Design notes on a binder for phosphate propanoyltransferase

The target is phosphate propanoyltransferase from the Parcubacteria group.

Target sequence: MPVKIPVEISARHIHLSQGDLEVLFGKGYCLTQKKALTQPDEFAAQETVTVRFQDKEIPQVRVIIPLRPRTQLEISLTDAYGMGLLTVIKQSGDLKGTPGVLLMGPKGRVELKEGVIVAQRHLHVSFREALKLGINGQKTVSVKVNGQRMTTFHNILVRKAENYRLTMHLDTDEGNAAGIADKTFGELII

Starting binder sequence: GESPEELFERLLRELFPLMMKQFEEKLRQAGGRNARRLFREFMKEFMRVVPDVRKYVEEEARRQ

The predicted pose of the binder on its target:
């Protein structure tokens, strides 16, 4: 019997440091929750920033709550190509050697020295659920997404935490490849 | 809040009984046979869990 995995598309977004938040939005600024996300205590904020590299911009990039120690911009390969930005596929939080961009907010600008990634596709799972699924020893898994554009994704990084809710995250390029219009389910391949 | 060491210990205290329950069920299903092999498999699984929890705790500490 196949194990069903919830699959979600992670569109471009940014996690801000406290310092960068204050430059972009003002000292003491508090982000406003717009929508709860699947993972506990994570929210899309009402606030957005504009991202610039050379003469190209992406406006209205969504800010995610909570803040992080270091600002991280997550984009697709298609976004990077359109901006002429050479970036790398990385796990979230792994920013060494990544390119930077100019960030613009209503109160100021931040010249981000590094922090732009294309996120490695990944599976969020709690330690308890990973034991139940029998994937505790696997660094990566494979998931089949059925449909007219049926696609099996390999090299899905398993990310464990105390309170993660089981969800596979794909970027917009990957979602388009599999014909995912919104949310769906995939079949875990052990 | 919890110190990194307290979080590490708490997570292992929560996970170990679950792993023990899985091992005991496998042993019961085998009718007590293969106990040494099943225990070795349990120990291998536990030795994988410990570093994974440590990595998570270290990452959480950096977010503070």
């Amino acid at each position: 019997m196949p194990v069903k995995i919830p699959v979600e598309i992670s569109a471009r977004h940014i996690h801000l440091s406290q310092g960068d938040l204050e430059v972009l939005f003002g000292k003491g600024y508090c982000l406003t929750q717009k929508k709860a996300l699947t993972q506990p205590d994570e929210f899309a904020a009402q606030e957005t920033v504009t991202v610039r590299f050379q003469d190209k911009e992406i406006p209205q990039v969504r800010v995610i709550i909570p803040l992080r120690p270091r600002t991280q911009l997550e984009i697709s390969l298609t976004d990077a190509y359109g901006m002429g930005l050479l970036t790398v596929i990385k796990q979230s939080g792994d920013l060494k050697g990544t390119p930077g961009v100019l960030l613009m907010g209503p109160k100021g600008r931040v010249e981000l020295k590094e922090g732009v990634i294309v996120a490695q596709r990944h599976l969020h799972v709690s330690f308890r659920e990973a034991l139940k699924l029998g994937i505790n020893g696997q660094k990566t898994v494979s998931v089949k997404v059925n449909g007219q554009r049926m696609t099996t994704f390999h090299n899905i990084l398993v990310r464990k935490a105390e309170n993660y809710r089981l969800t596979m995250h794909l970027d917009t390029d990957e979602g388009n490849a599999a014909g995912i219009a919104d949310k769906t389910f995939g079949e875990l391949i052990i | 809040g919890e110190s990194p060491e307290e979080l590490f210990e708490r997570l292992l205290r929560e996970l170990f009984p679950l792993m023990m329950k899985q091992f005991e069920e496998k042993l019961r299903q085998a009718g007590g046979r293969n106990a040494r092999r099943l225990f070795r498999e349990f120990m291998k699984e536990f030795m994988r869990v410990v570093p994974d929890v440590r990595k998570y705790v270290e990452e959480e500490a950096r977010r503070q």

Everything that follows is computed, not measured: the structures are modelled, and each verdict is a model's judgment of the interface, not the result of a binding assay.

The first mutant carries two replacements, R10N and R63V. On the binder's first helix, R10 forms a salt bridge with the target's E162. On its second helix, R63 sits close to the target's R159, positive charge near positive charge. According to the prediction, the R10N, R63V variant binds the target far worse than the running best, which stays the starting design. The model no longer places the binder with confidence, so no contacts can be read for N10 or V63. Asparagine carries no charge to pair with E162, which may cost more than removing R63 gains, though the two changes are not separated.

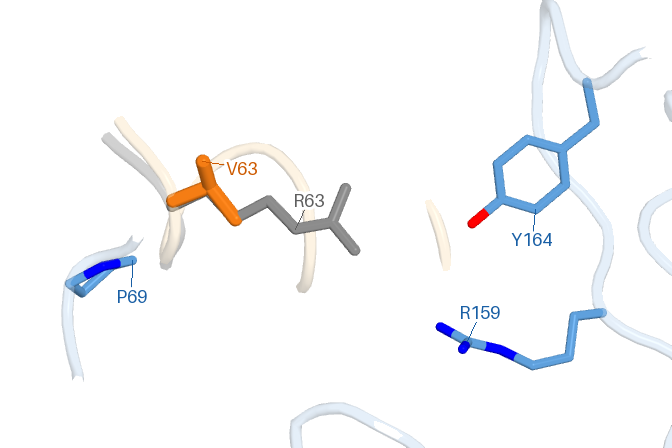
R63V, with the variant laid onto the earlier design's pose: old side chain gray, new one orange, and the target's P69, R159 and Y164 blue. In every panel, a dashed line is a polar contact in that particular model; the text follows the consensus of the predictions, so the two can differ.

The next mutant combines L18I and R48Q. L18, on helix 1, rests against the target's R128, while R48, on helix 2, only grazes the target's G137. The interface with the target after L18I and R48Q is plausibly more stable, so both replacements are carried forward. I18 now lies against the target's R128, L131 and K132, and Q48 lightly touches N136 and G137. The binder's E45 also comes to rest on the target's L131. The wider hydrophobic contact around position 18 may help, but R48Q arrives with it and the credit cannot be divided.

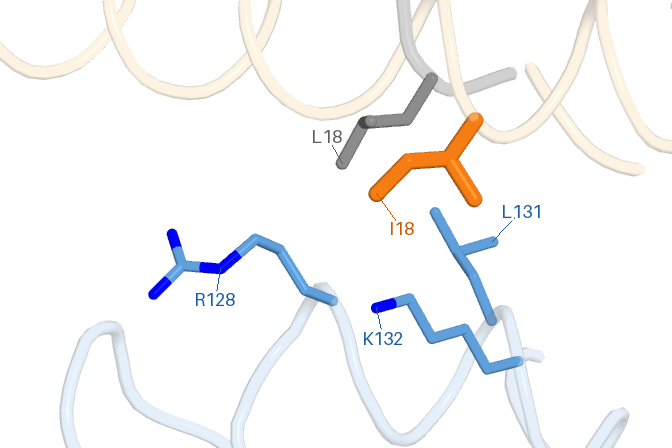
L18I beside the target's R128, L131 and K132.

L7A and L15F come next, both on helix 1. L7 makes slight contact with the target's E162; L15 sits against the target's F127, R128 and L131. With this pair, the binder is expected to bind far less tightly, and the running best is unchanged. A7 no longer reaches the target steadily. F15 keeps F127 and L131 but loses R128, and the binder's E45 shifts from the target's L131 to its N136. Phenylalanine is bulkier than leucine and may fit poorly at position 15, although L7A could share the blame.

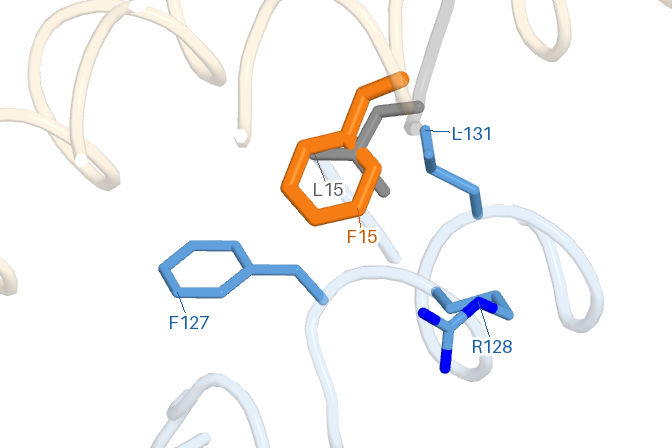
L15F beside the target's F127, R128 and L131.

The next mutant has E45I and V50A, both on helix 2. E45 leans on the target's L131, and V50 touches nothing on the target. By the model's reckoning, the E45I, V50A variant is a far weaker binder than the running best, so neither replacement is kept. I45 only skims L131, and A50 is as remote as V50 was. Elsewhere the binder gains: Q22 and Q48 each form a hydrogen bond to the target's N136, and Q48 settles against G137. These contacts do not explain so large a predicted loss.

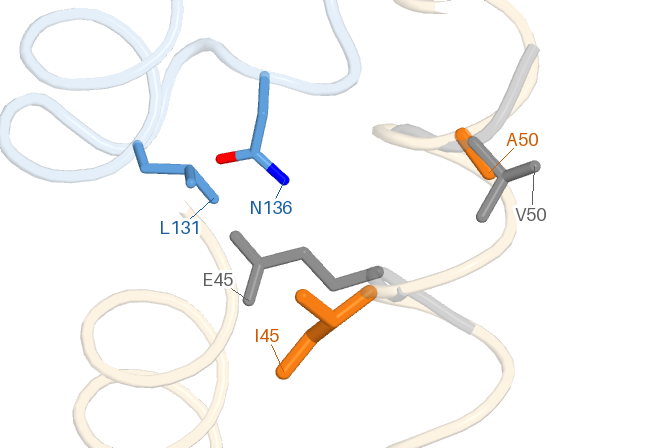
E45I and V50A, with the target's L131 and N136.

Position 45 changes again in E45Y, this time alongside Q48T. E45 still rests on the target's L131, and Q48 lightly touches N136 and G137. According to the prediction, the E45Y, Q48T variant binds the target worse than the running best, and it is set aside. Y45 lies against both L131 and N136, while T48 keeps the same light touches that Q48 had. The larger aromatic side chain gains contact without a predicted benefit, and the contacts do not say why.

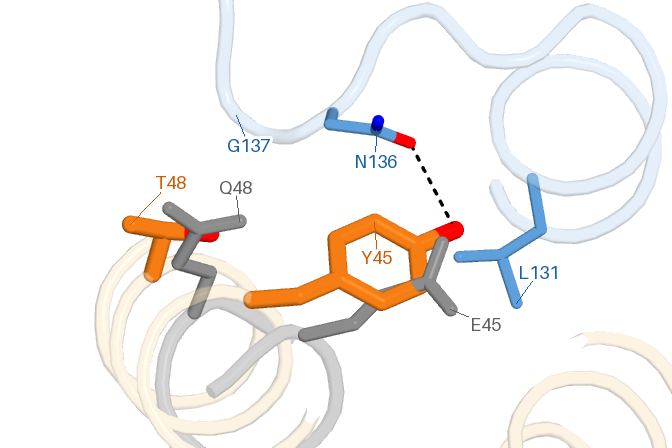
E45Y and Q48T, with the target's L131, N136 and G137.

Three replacements follow together: L7H, E45I and V49T. L7 grazes the target's E162, E45 rests on L131, and V49, on helix 2, lightly touches L131 and N136. The interface with the target after these replacements is plausibly far less stable, and the running best stands. H7 forms a hydrogen bond to E162, and the binder's L11 gains contact with the target's F127. I45 and T49 both make only light contact with L131 and N136. Q22 exchanges its hydrogen bond to the backbone of L131 for one to N136, which Q48 also bonds. The cause is unresolved; I45 is suspect, having also been present in the earlier E45I mutant, but it has not been tried alone.

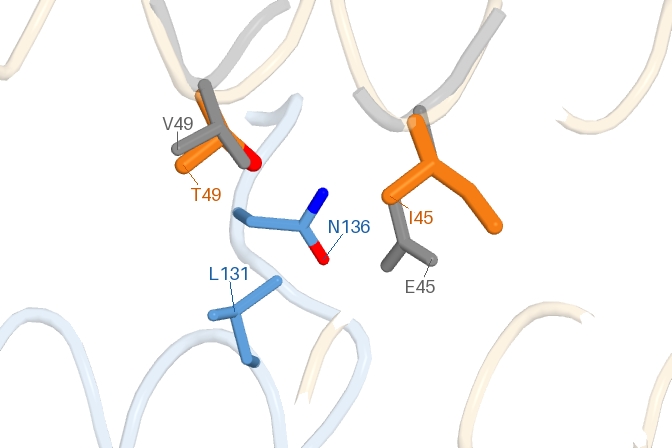
E45I and V49T beside the target's L131 and N136.

P17E and I18L are tried next on helix 1. P17 has no steady contact with the target, whereas I18 lies against R128, L131 and K132. With P17E and I18L, the binder is expected to bind about as tightly as before, so the running best is kept as it was. E17 also stays clear of the target. L18 holds on to R128 and L131 but gives up K132, while the binder's L11 gains the target's F127. Leucine and isoleucine are equally hydrophobic in broad terms and the same size, which may be why so little changes.

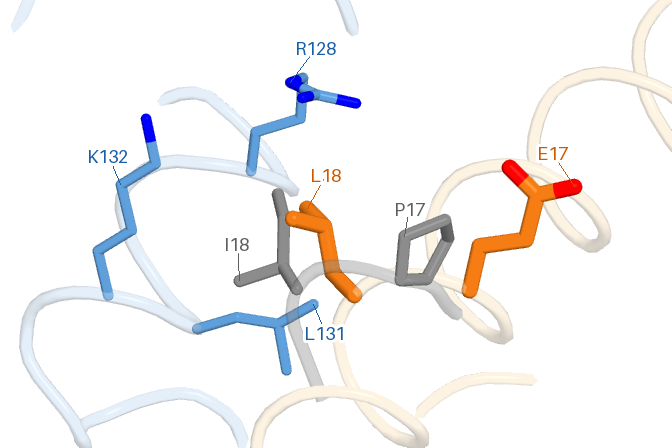
I18L and P17E, with the target's R128, L131 and K132.

The next mutant pairs L15M with Q22M. L15 touches the target's F127, R128 and L131, and the side chain of Q22 forms a hydrogen bond to the backbone of L131. By the model's reckoning, the L15M, Q22M variant is a weaker binder than the running best, and neither replacement is adopted. M15 keeps F127 and L131 but loses R128. M22 lies against L131 in place of the hydrogen bond, and the binder's R63 again comes near the target's R159. Reduced contact at position 15 may contribute, but the pair does not isolate it.

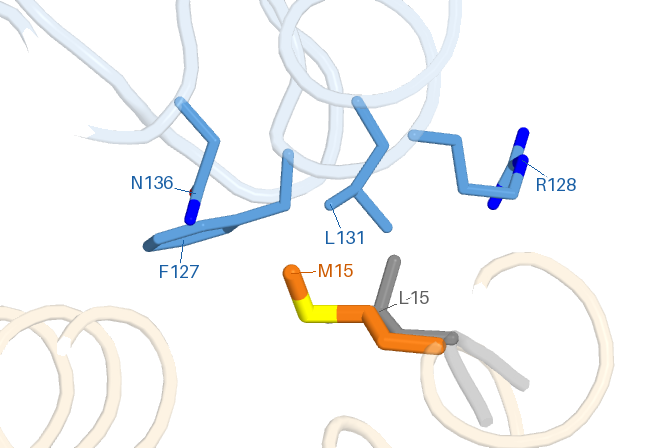
L15M, with the target's F127, R128, L131 and N136.

L7E, R10Q and Y56M are then made together. L7 brushes the target's E162 and R10 forms a salt bridge with it. On helix 2, Y56 sits against the target's F127, A161 and E162, and its side chain forms a hydrogen bond to the backbone of E162. According to the prediction, this triple variant binds the target far worse than the running best, which is retained. The binder's placement is too uncertain for any new contacts to be trusted. Putting a negative charge at position 7 while removing the positive one at position 10 probably suits the acidic E162 badly; the share due to Y56M is unknown.

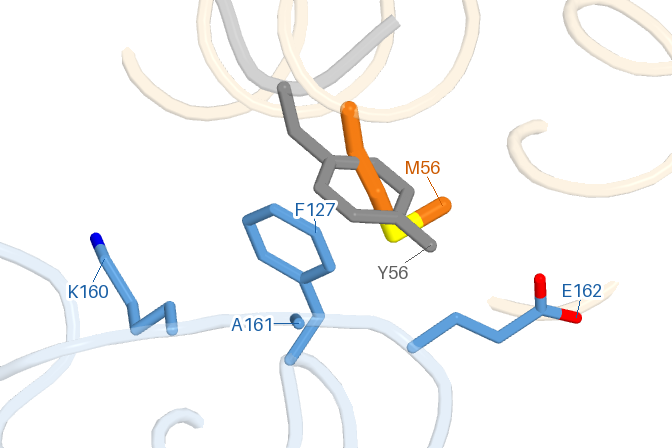
Y56M beside the target's F127, K160, A161 and E162.

The next mutant brings L15W and E45S. L15 sits against the target's F127, R128 and L131, and E45 against L131. The interface with the target after L15W and E45S is plausibly far less stable, and the running best does not change. The model gives no reliable placement, so the contacts of W15 and S45 remain unknown. Tryptophan is much larger than leucine and may be too big for this spot, though E45S could also play a part.

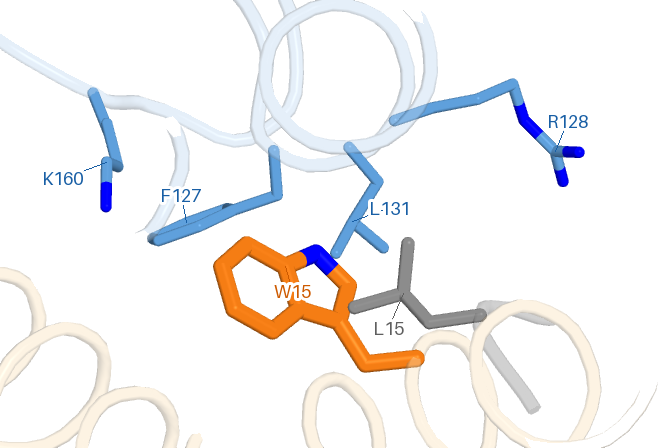
L15W, with the target's F127, R128, L131 and K160.

Helix 2 is changed at two positions by E45T and V49T. E45 rests on the target's L131, and V49 lightly touches L131 and N136. With E45T and V49T, the binder is expected to bind more tightly, and both replacements join the running best. T45 and T49 each make only light contact with L131 and N136, while the binder's Q48 gains a hydrogen bond to N136. Small, uncharged polar side chains may suit the surroundings of N136, but which threonine matters more is not shown.

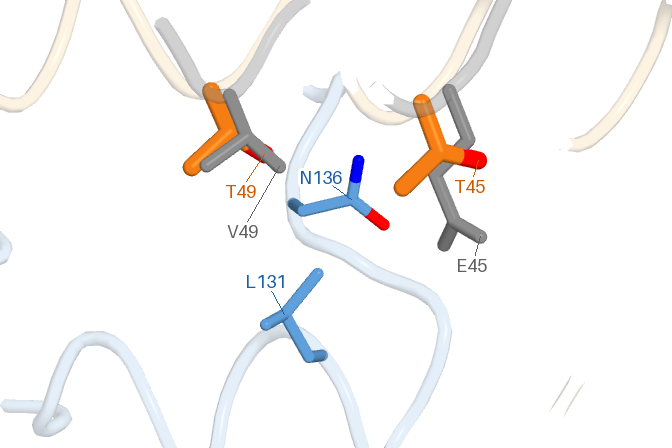
E45T and V49T beside the target's L131 and N136.

L7H returns, now with V50A and P51R. L7 skims the target's E162; V50 and P51, on helix 2, have no steady contact with the target. By the model's reckoning, the L7H, V50A, P51R variant is a stronger binder than the running best, and all three replacements are carried forward. H7 forms a hydrogen bond to E162, while A50 and R51 remain off the target. The binder's L11 gains F127, I18 gains K132, and the side chain of Y56 bonds to the backbone of E162; Q48 loses its hydrogen bond to N136. Polar histidine probably suits E162 better than leucine does, though the other two changes may contribute.

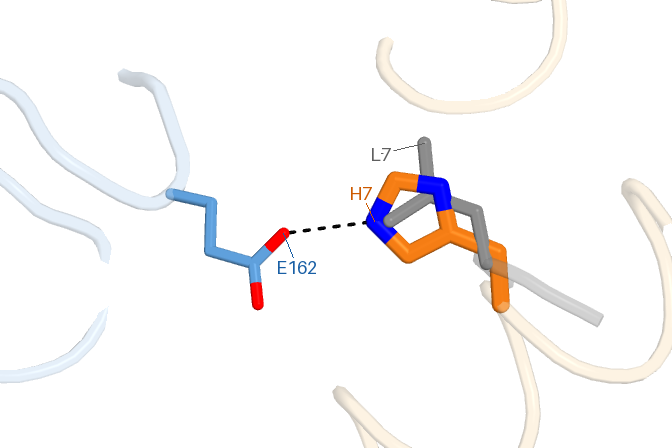
L7H beside the target's E162.

L15F is tried again, this time with I18N. L15 touches the target's F127, R128 and L131, and I18 touches R128, L131 and K132. According to the prediction, the L15F, I18N variant binds the target far worse than the running best, which remains in place. No new contacts can be read, because the model does not settle on a dependable placement. Polar asparagine is likely a poor substitute for isoleucine against L131, and F15 may add to the harm.

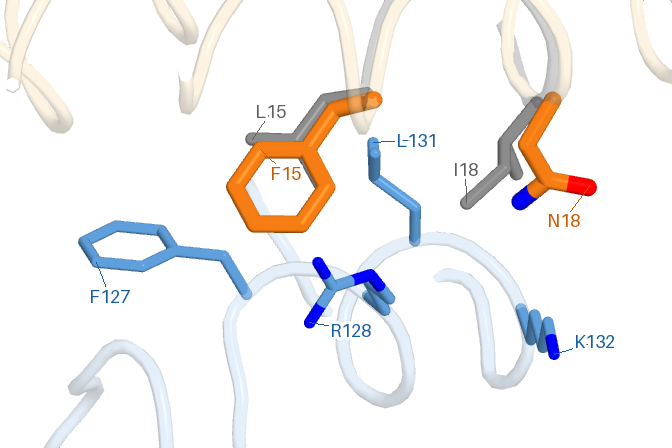
L15F and I18N, with the variant laid onto the earlier design's pose, and the target's F127, R128, L131 and K132.

The next mutant trims helix 1 with I18A and reshapes it with L11I. L11 lies against the target's F127 and E162, and I18 against R128, L131 and K132. The interface with the target after L11I and I18A is plausibly less stable, so both replacements are dropped. I11 keeps E162 but loses F127, and A18 has no steady contact at all. The binder also loses the salt bridge from E14 to R128 and the hydrogen bond from Y56 to the backbone of E162. Alanine is probably too small to fill position 18, though the effect of L11I is mixed in.

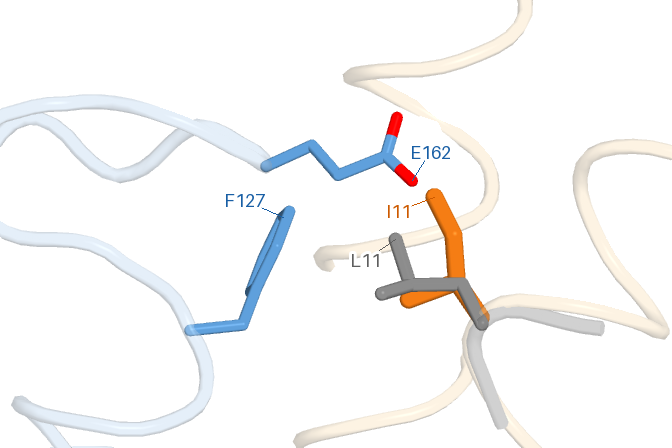
L11I beside the target's F127 and E162.

K44E and F46Y are made on helix 2, where neither K44 nor F46 has steady contact with the target. With K44E and F46Y, the binder is expected to bind about as tightly as before, and the running best is left unchanged. E44 and Y46 also stay away from the target. The modelled salt bridge between the binder's E14 and the target's R128 disappears, yet the overall prediction barely moves. The small effect fits replacements that lie outside the contact surface.

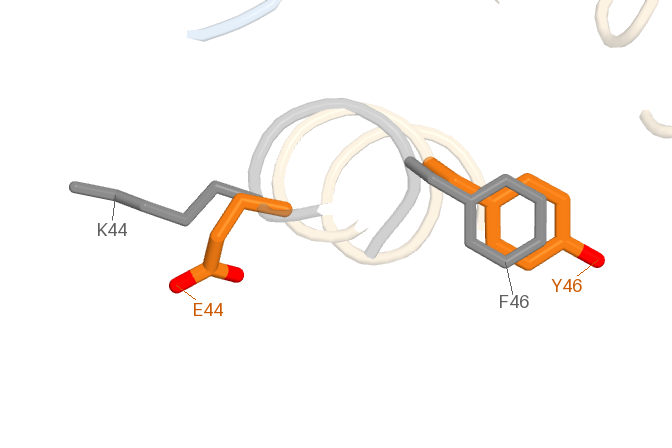
K44E and F46Y, with no target residue close enough to be drawn.

Three interface positions change in L11M, Q22L and V53I. L11 rests on the target's F127 and E162, the side chain of Q22 bonds to the backbone of L131, and V53, on helix 2, lies against F127. By the model's reckoning, this triple variant is about as good a binder as the running best, and it is not carried forward. M11 keeps both of its predecessor's contacts and I53 keeps F127, while L22 lies against L131 without the hydrogen bond. Hydrophobic contact may make up for that lost bond here.

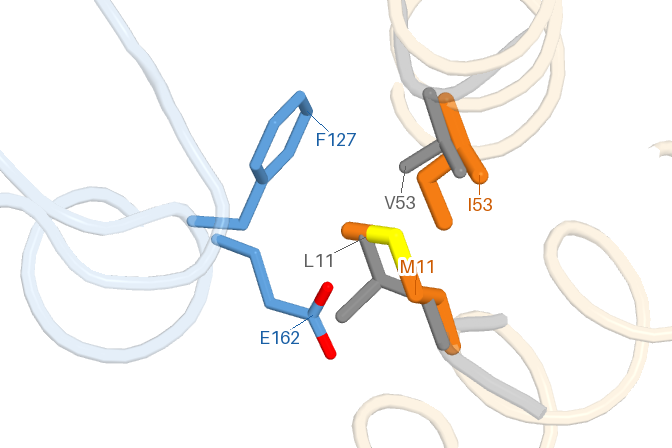
L11M and V53I, with the target's F127 and E162.

Two acidic residues are replaced in E14K and D52N. E14, on helix 1, forms a salt bridge with the target's R128 but also sits near the like-charged E162. D52, on helix 2, touches K160 and forms a salt bridge with it. According to the prediction, the E14K, D52N variant binds the target far worse than the running best, and neither replacement is kept. K14 now pairs with E162, while N52 makes only light contact with F127, N136 and K160. The likely cost is the loss of negative charge facing R128 and K160, with the two positions' shares unknown.

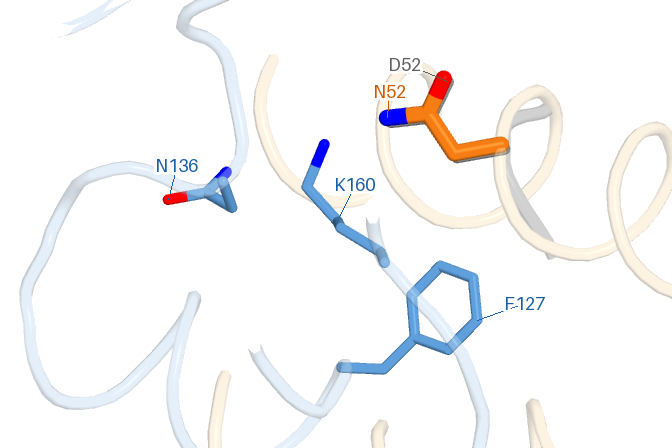
D52N beside the target's F127, N136 and K160.

H7E and I18L are made together on helix 1. H7 forms a hydrogen bond to the target's E162, and I18 lies against R128, L131 and K132. The interface with the target after H7E and I18L is plausibly less stable, and the running best is kept. E7 places a negative charge near E162, and L18 loses K132. The binder's L11 loses F127, E14 loses its salt bridge with R128, and Y56 loses its hydrogen bond to the backbone of E162. Repulsion between E7 and E162 is a likely contributor, since I18L made little difference when paired with P17E.

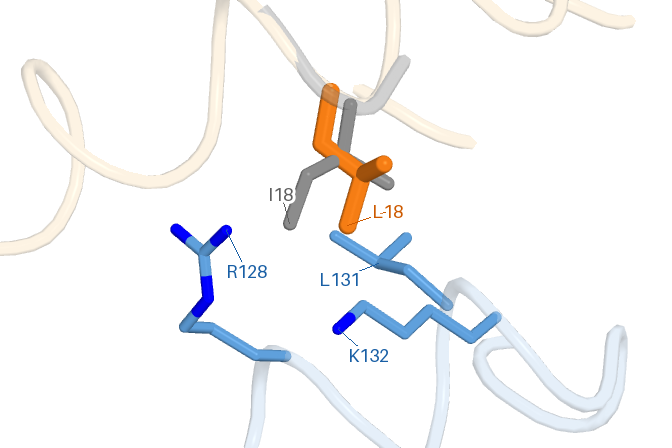
I18L beside the target's R128, L131 and K132.

The best design overall is therefore the one that combines L7H, L18I, E45T, R48Q, V49T, V50A and P51R. It is predicted to bind far better than the starting design, and its modelled interface is confident.

Final binder sequence: GESPEEHFERLLRELFPIMMKQFEEKLRQAGGRNARRLFREFMKTFMQTARDVRKYVEEEARRQ

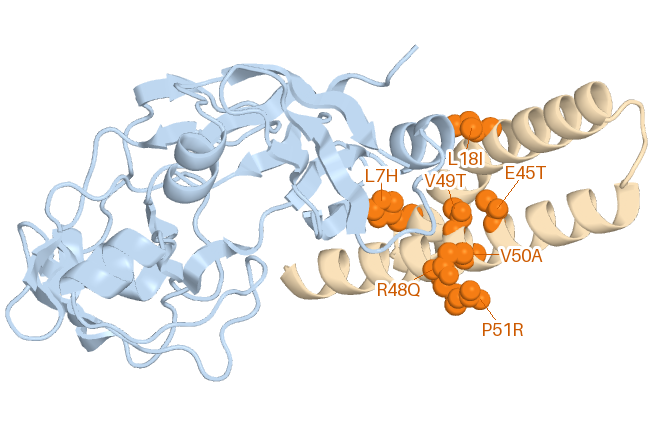
The whole final complex, target pale blue and binder pale orange, with the side chains that differ from the start shown as orange spheres.

The predictions favor a binder that matches the target's charges around a hydrophobic center. Near the target's E162, they favor arginine at position 10 and histidine at position 7; glutamate at 7 appears only in mutants that fare worse. Facing the target's R128 and K160, they favor acidic residues at 14 and 52, though these were changed only together.

Between these charges, positions 11, 15, 18 and 53 meet the target's F127, R128, L131 and K132 with hydrophobic side chains. Position 15 favors leucine: methionine, phenylalanine and tryptophan all occur in weaker predicted binders, always with a second change. Position 18 accepts isoleucine or leucine, while alanine and asparagine look unsuitable. Methionine at 11 and isoleucine at 53 seem tolerable. Tyrosine at 56 is worth keeping for its contacts with F127, A161 and E162, though its one replacement came with two others.

Near the target's L131 and N136, threonine at 45 is favored over isoleucine or tyrosine, with the caveat that it came in with V49T. Glutamine at 22 can apparently give way to leucine. What to avoid is negative charge beside E162, loss of the acids facing R128 and K160, and oversized aromatic side chains at position 15.